Interviewer: The target is glycine cleavage system protein H, from unclassified Chloroflexota.

Target sequence: MFKVKQGCWYSQAGMWVQLEDGLARAGVTDFAQQTSGDVAFVALPRPGSTIRQGASLGEIETVKVTFDVTSPVSGGVREVNPALEDSPELVNQDPYGAGWLVLVELSDWETDRANLLTAEQYLDVMRAQAEEEAKNR

Starting binder: SEEEKEAKKEYAEEVSEKLALEDAKKLRKELKKKNLSKEEVKKIRHKFLNELQKVLEEIKELIEEDEEITEEEIYNKLKKQFEHVFDFILKLIQ

A model of the two together, with the target as the first chain:
């Protein structure tokens, strides 16, 4: 049904984080992109920007909704995915791979990590959210 | 029947998503050609998607009102109206 990648950290807002040699790569989870719909546009910050955990990172606009992307970590934006301007559908097709959003130079990973979930914990969050949505039919 | 109306609305949603993504791809190319600010680009993208959503909602209401409307008619109305929205958006960005 929904994929969850092992070895990542997760936010309750539907972002994944993968550590890469002192940097963190982040994107939206498979659950988040499936519930949001097909992506038409992605707006991301400029490299060099500073972001804080929980602050707005950018926007993903689907045919159904526009939603704000909240950063799962604090730090400096080192890179944004250059492919998403021309191929935003990668967010839907490969959310944990080619559909990544940002690469962040971490400023306070210990604090960030304390507020993030493991894959198993995120599965529990997804199940709870799916059950609530079913009640609200 | 209510099942037929829901099936037609689902069809309309599927067609609208496909057409919207095709038009979004064209809009992304057109916006790259313009020297617009990030704020202007954001406003155009929001306007584009909002206008397409309004068309979809109008078609859904038509489906509620006209039980005899066909999928072919739904497709043609969506395509024609989406083309009008796209032309309008292009005029906004010159």
């Amino acid at each position: 049904m929904f994929k969850v990648k092992q070895g990542c950290w997760y936010s309750q807002a539907g972002m994944w984080v993968q550590l890469e040699d002192g940097l963190a790569r982040a994107g939206v989870t498979d659950f988040a992109q499936q519930t949001s719909g097909d992506v038409a546009f992605v707006a991301l910050p400029r490299p060099g920007s500073t972001i804080r955990q929980g602050a707005s990172l950018g926007e993903i606009e689907t045919v159904k909704v526009t939603f704000d992307v909240t950063s799962p970590v604090s730090g400096g934006v080192r890179e944004v995915n250059p492919a998403l301007e021309d191929s935003p559908e990668l967010v839907n097709q490969d959310p944990y791979g080619a559909g990544w959003l940002v690469l962040v130079e971490l400023s306070d990973w210990e604090t960030d990590r304390a507020n993030l979930l493991t894959a198993e914990q995120y599965l529990d969050v997804m199940r709870a959210q799916a059950e609530e949505e079913a009640k609200n039919r | 029947s209510e099942e037929e109306k829901e099936a037609k609305k689902e069809y309309a949603e599927e067609v609208s998503e496909k057409l919207a993504l095709e038009d979004a791809k064209k809009l992304r190319k057109e916006l790259k050609k313009k020297n617009l600010s990030k704020e202007e680009v954001k406003k155009i993208r929001h306007k584009f998607l909002n206008e397409l959503q309004k068309v979809l909602e109008e078609i859904k209401e038509l489906i509620e009102e006209d039980e005899e409307i066909t999928e072919e008619e739904i497709y043609n109305k969506l395509k024609k109206q989406f083309e009008h929205v796209f032309d309008f958006i292009l005029k906004l960005i010159q």

Designer: Every structure and outcome here is computed rather than measured.

Interviewer: The first candidate is E17L+K38Q+L49F. Binder E17 touches the target's V63 and sits near its like-charged D38, K38 is near the target's R46, and L49 rests on its F41. What happens?

Designer: It scores below the starting design, which stays. Both charge conflicts disappear and F49 spreads over the target's A40, F41, E61 and V63, but binder F48 loses F41. The bulkier ring may displace its neighbor.

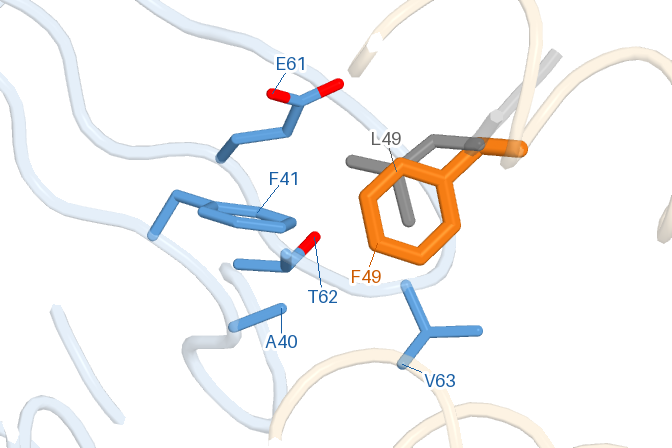
L49F beside the target's A40, F41, E61 and V63, with the old side chain gray, the new one orange and target residues blue. These views use one predicted model apiece and draw its polar contacts as dashes; the description keeps to bonds found in a majority of the models.

Interviewer: What about L21Y+R28K+H46E? L21 lies against the target's D38, A40 and V63. R28 hydrogen-bonds to the backbone of its A40, E85 and D86, and H46 bonds to its E61.

Designer: That scores far below the start, with no reliable binding arrangement predicted. Glutamate facing the target's E61 could be repelled, and tyrosine may crowd position 21.

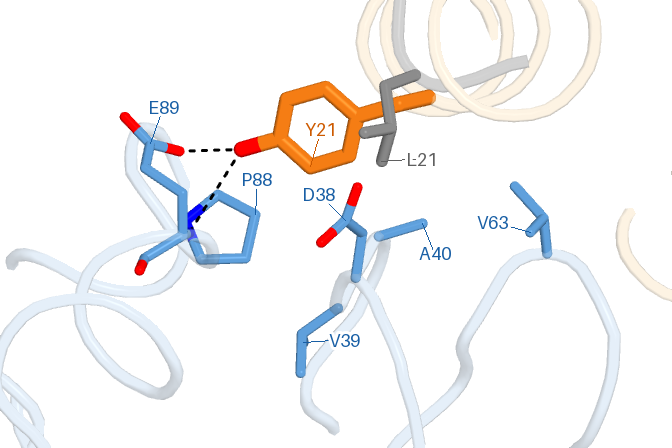
L21Y near the target's D38, A40 and V63.

Interviewer: And S16H+R28Q? S16 has no stable contact, while R28, besides those backbone bonds, touches the target's F41 and P88.

Designer: This one scores above the start and becomes the best design so far. H16 brushes the target's V63, and Q28 hydrogen-bonds to its E85. Binder K25 now reaches the target's D86 backbone and forms a salt bridge with its E89, perhaps using room the arginine vacates.

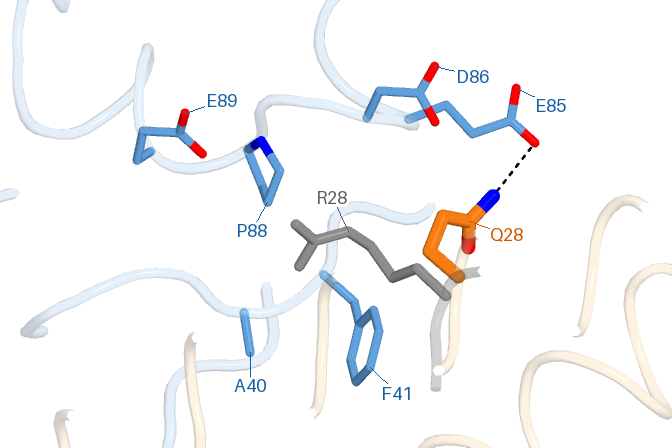
R28Q with the target's F41, E85, D86 and E89.

Interviewer: Next is K42E+R45K+Q53R. K42 forms a salt bridge with the target's E59, R45 lies on its F41, and Q53 grazes its V63.

Designer: It scores above the best design so far, so all three mutations carry forward. E42 touches the target's A43, and K45 keeps F41. R53 lies along the target's K64 and V65 and bonds to the backbone from T62 to K64. Arginine's reach and multiple hydrogen-bond donors plausibly suit that loop, though the credit can't be divided.

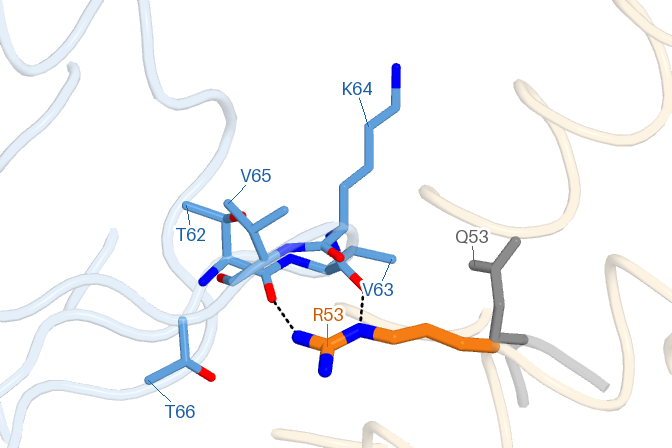
Q53R beside the target's T62 through T66.

Interviewer: How does L49I+F88L fare? L49 now touches the target's A40, F41 and E61, and F88, on binder helix 3, has no steady partner.

Designer: About level, so neither is kept. I49 makes only light contacts, and L88 stays off the target. A similarly sized hydrophobic side chain seems acceptable at 49.

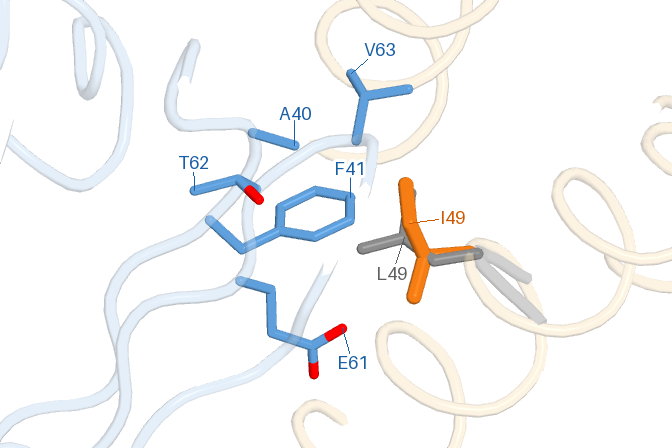
L49I among the target's A40, F41, E61, T62 and V63.

Interviewer: Take E39Q+K45L+H46F. E39 pairs with the target's R46, K45 rests on its F41, and H46 lightly meets its E61 and T66.

Designer: The candidate scores far below the best design so far and has no dependable placement. It removes two charges and a polar ring together, and the acidic surface around the target's E61 probably suits those better than hydrophobic groups.

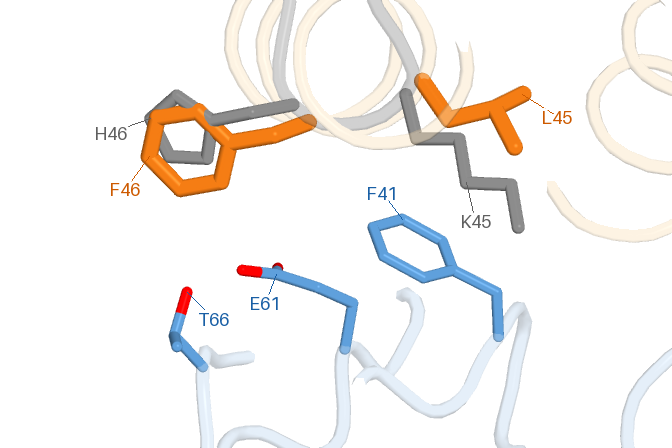
H46F and K45L near the target's F41, E61 and T66.

Interviewer: What about V55I+L90I, where neither original residue holds a target contact?

Designer: The score is essentially unchanged, and neither is adopted. Both isoleucines also stay clear of the target, and such conservative swaps probably preserve the fold.

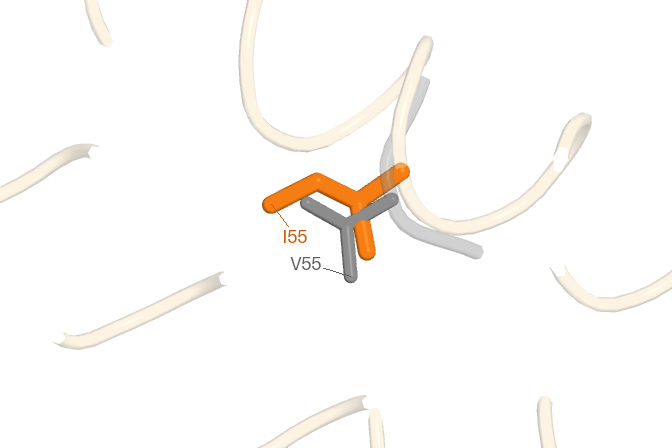
V55I, with no target residue close enough to draw.

Interviewer: And I59L+L92S? These binder positions also lack steady contacts.

Designer: It scores on a par with the best design so far, which stands. Neither replacement engages the target, and even a polar serine seems tolerated at 92.

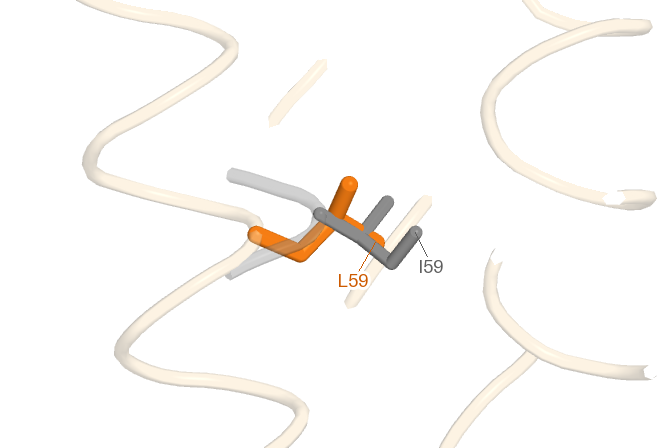
I59L, with no target residue within drawing range.

Interviewer: Now V41I+L49I. Binder V41 has no regular contact, and L49 sits against the target's A40, F41 and E61.

Designer: That ties, roughly, and is set aside. I41 gains no partner, while I49 again just skims the target. Isoleucine appears to offer no advantage over leucine there.

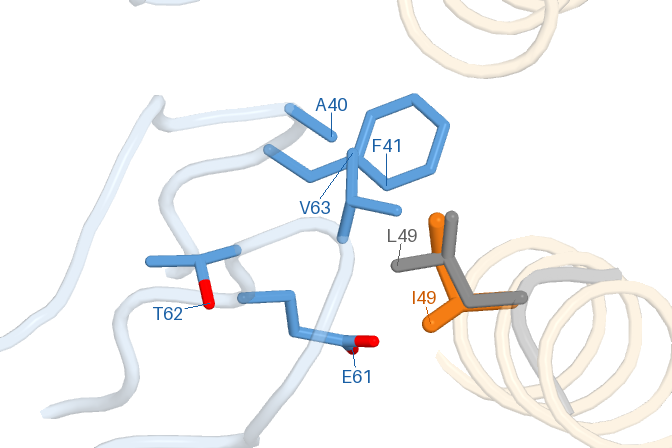
L49I facing the target's A40, F41, E61, T62 and V63.

Interviewer: What comes of A24P+E42Y? A24 sits against the target's F41, and E42 against its A43.

Designer: It scores far below the best design so far, and the prediction settles on no clear pose. Proline is the natural suspect, since it breaks backbone hydrogen bonding in helix 1 right beside the target's F41, but the tyrosine may contribute.

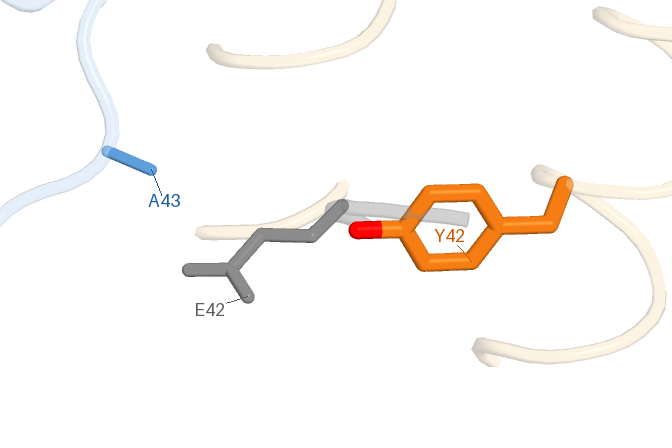
E42Y near the target's A43, overlaid on the earlier design's pose.

Interviewer: Then A20G+V55I. A20 touches the target's V63, and V55 has no lasting contact.

Designer: The pair scores above the best design so far and replaces it. G20 only grazes V63, and I55 remains off the target. Binder R53 adds contacts with the target's V63 and T66, and binder E13 forms a salt bridge with its K64. V55I was in a level candidate earlier, so I suspect glycine lets this loop settle differently, though it isn't tested alone.

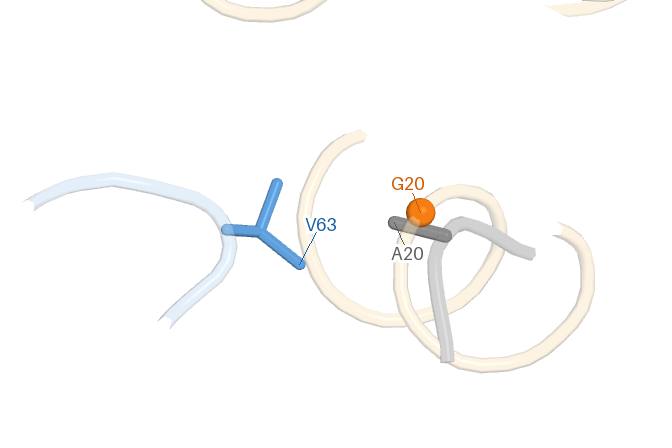
A20G next to the target's V63.

Interviewer: Consider K25R+K32N+R53M. K25 pairs with the target's E89, K32 with its D86, and R53 grips its T62 to T66 stretch.

Designer: This scores far below the best design so far, without a credible pose. Methionine cannot donate arginine's hydrogen bonds, and asparagine cannot make a salt bridge, so two anchors probably weaken at once.

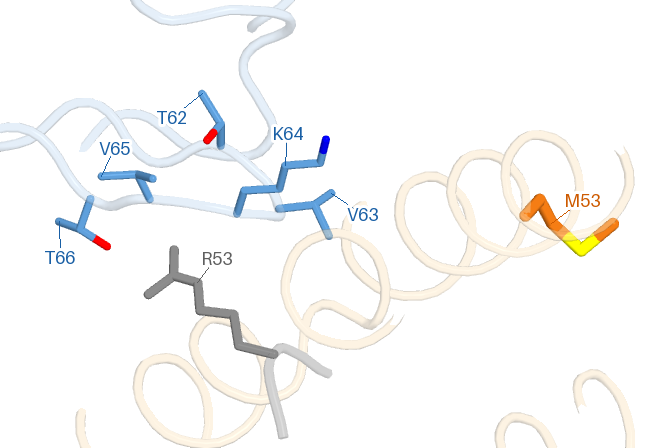
R53M beside the target's T62 through T66, overlaid on the earlier design's pose.

Interviewer: And Q28L+F48A+R53E? Q28 touches the target's E85, F48 meets its F41, and R53 holds that same loop.

Designer: Far below as well, with no trustworthy arrangement. Alanine gives up aromatic packing, leucine faces an acid, and glutamate is a poor partner for backbone oxygens. Any of them could matter.

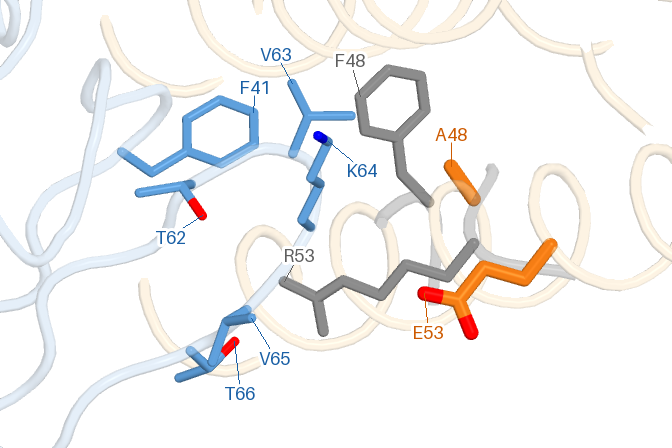
R53E and F48A with the target's F41 and T62 through T66, overlaid on the earlier design's pose.

Interviewer: What about L49D+R53Y? L49 now contacts the target's F41 and E61, with R53 on the loop beside it.

Designer: The score drops far below the best design so far, and the binder's placement is uncertain. Aspartate puts a negative charge by an aromatic ring and another acid, while tyrosine likely cannot reproduce arginine's bonding network.

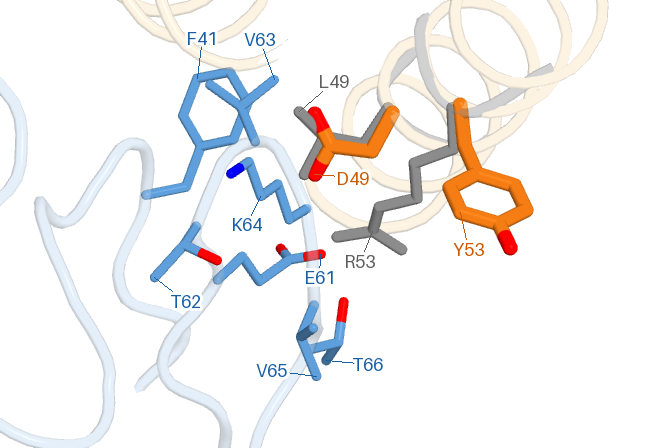
R53Y and L49D with the target's F41 and E61 through T66, overlaid on the earlier design's pose.

Interviewer: Next, L21K+K38D+E42Y. L21 covers the target's D38, A40 and V63. K38 bonds to its L44 backbone and touches its R46, and E42 meets its A43.

Designer: It scores far below the best design so far. Yet K21 forms a salt bridge with the target's D38, binder D38 forms one with the target's R46, and Y42 bonds to its E59. These may not repay the lost hydrophobic contact with the target's A40 and V63. Both candidates carrying E42Y fare badly, so it is also suspect.

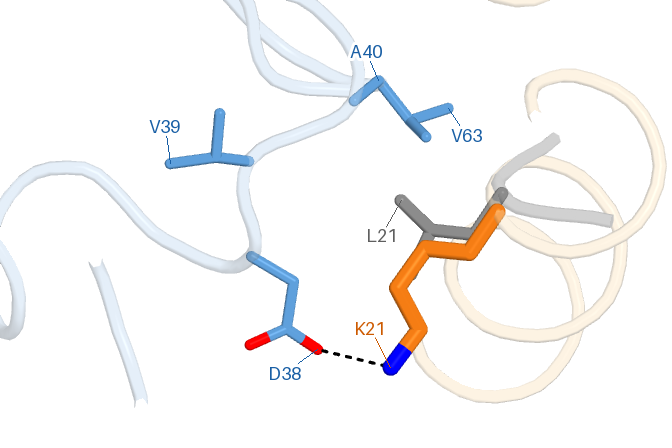
L21K with the target's D38, V39, A40 and V63.

Interviewer: How about K32N+K45W? K32 has its salt bridge to the target's D86, and K45 lies on its F41.

Designer: That scores below the best design so far. N32 retains a hydrogen bond to D86. W45 lands on the target's A40 and F41, but binder A24, F48 and L49 all lose F41, suggesting that the large ring pushes them aside.

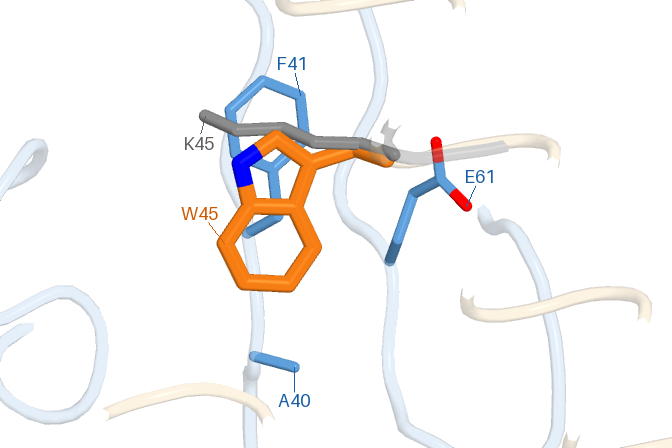
K45W against the target's A40, F41 and E61.

Interviewer: And E17N+R53F? E17 sits near the target's like-charged D38, and R53 bonds along its T62 to T66.

Designer: The result is a score below the best design so far. N17 hydrogen-bonds to the target's D38, but F53 scarcely reaches its V63 and K64, and binder L21 loses V63. Losing the loop bonds probably outweighs relieving the repulsion.

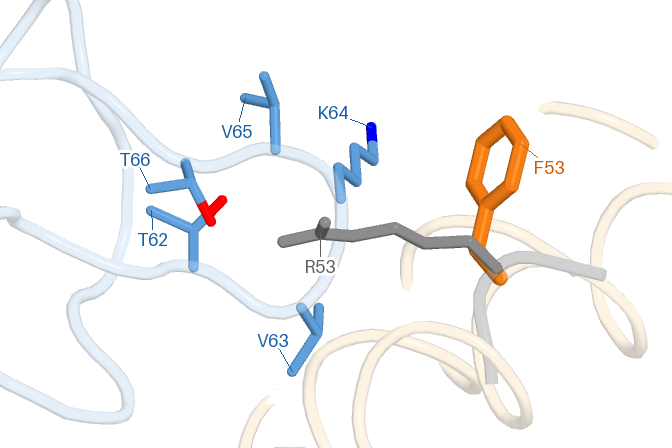
R53F beside the target's T62 through T66.

Interviewer: Which design comes out on top?

Designer: The one carrying S16H+A20G+R28Q+K42E+R45K+Q53R+V55I. It scores far above the start, and its interface is predicted with confidence.

Final sequence: SEEEKEAKKEYAEEVHEKLGLEDAKKLQKELKKKNLSKEEVEKIKHKFLNELRKILEEIKELIEEDEEITEEEIYNKLKKQFEHVFDFILKLIQ

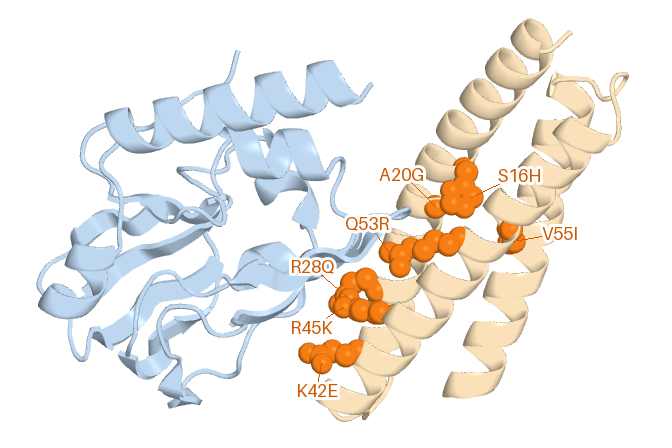
The final complex, with the target pale blue, the binder pale orange and side chains that differ from the start as orange spheres.

Interviewer: What does this target want from a binder?

Designer: The predictions favor surrounding the target's F41 with a small A24, aromatic F48, a medium aliphatic residue at 49 and the long chain of K45. They favor leucine at 21, over the target's A40 and V63, and arginine at 53 for the backbone from T62 to K64. Every candidate replacing that arginine scores lower, though each carries other mutations too.

Around that core, the preference is polar: K25, Q28 and K32 for the target's E85, D86 and E89, H46 for its E59 and E61, and E13 for its K64. Going by these combined mutations, the predictions disfavor bigger rings at 45 or 49, acids facing the target's E61, proline within helix 1, and trading hydrophobic packing for extra salt bridges.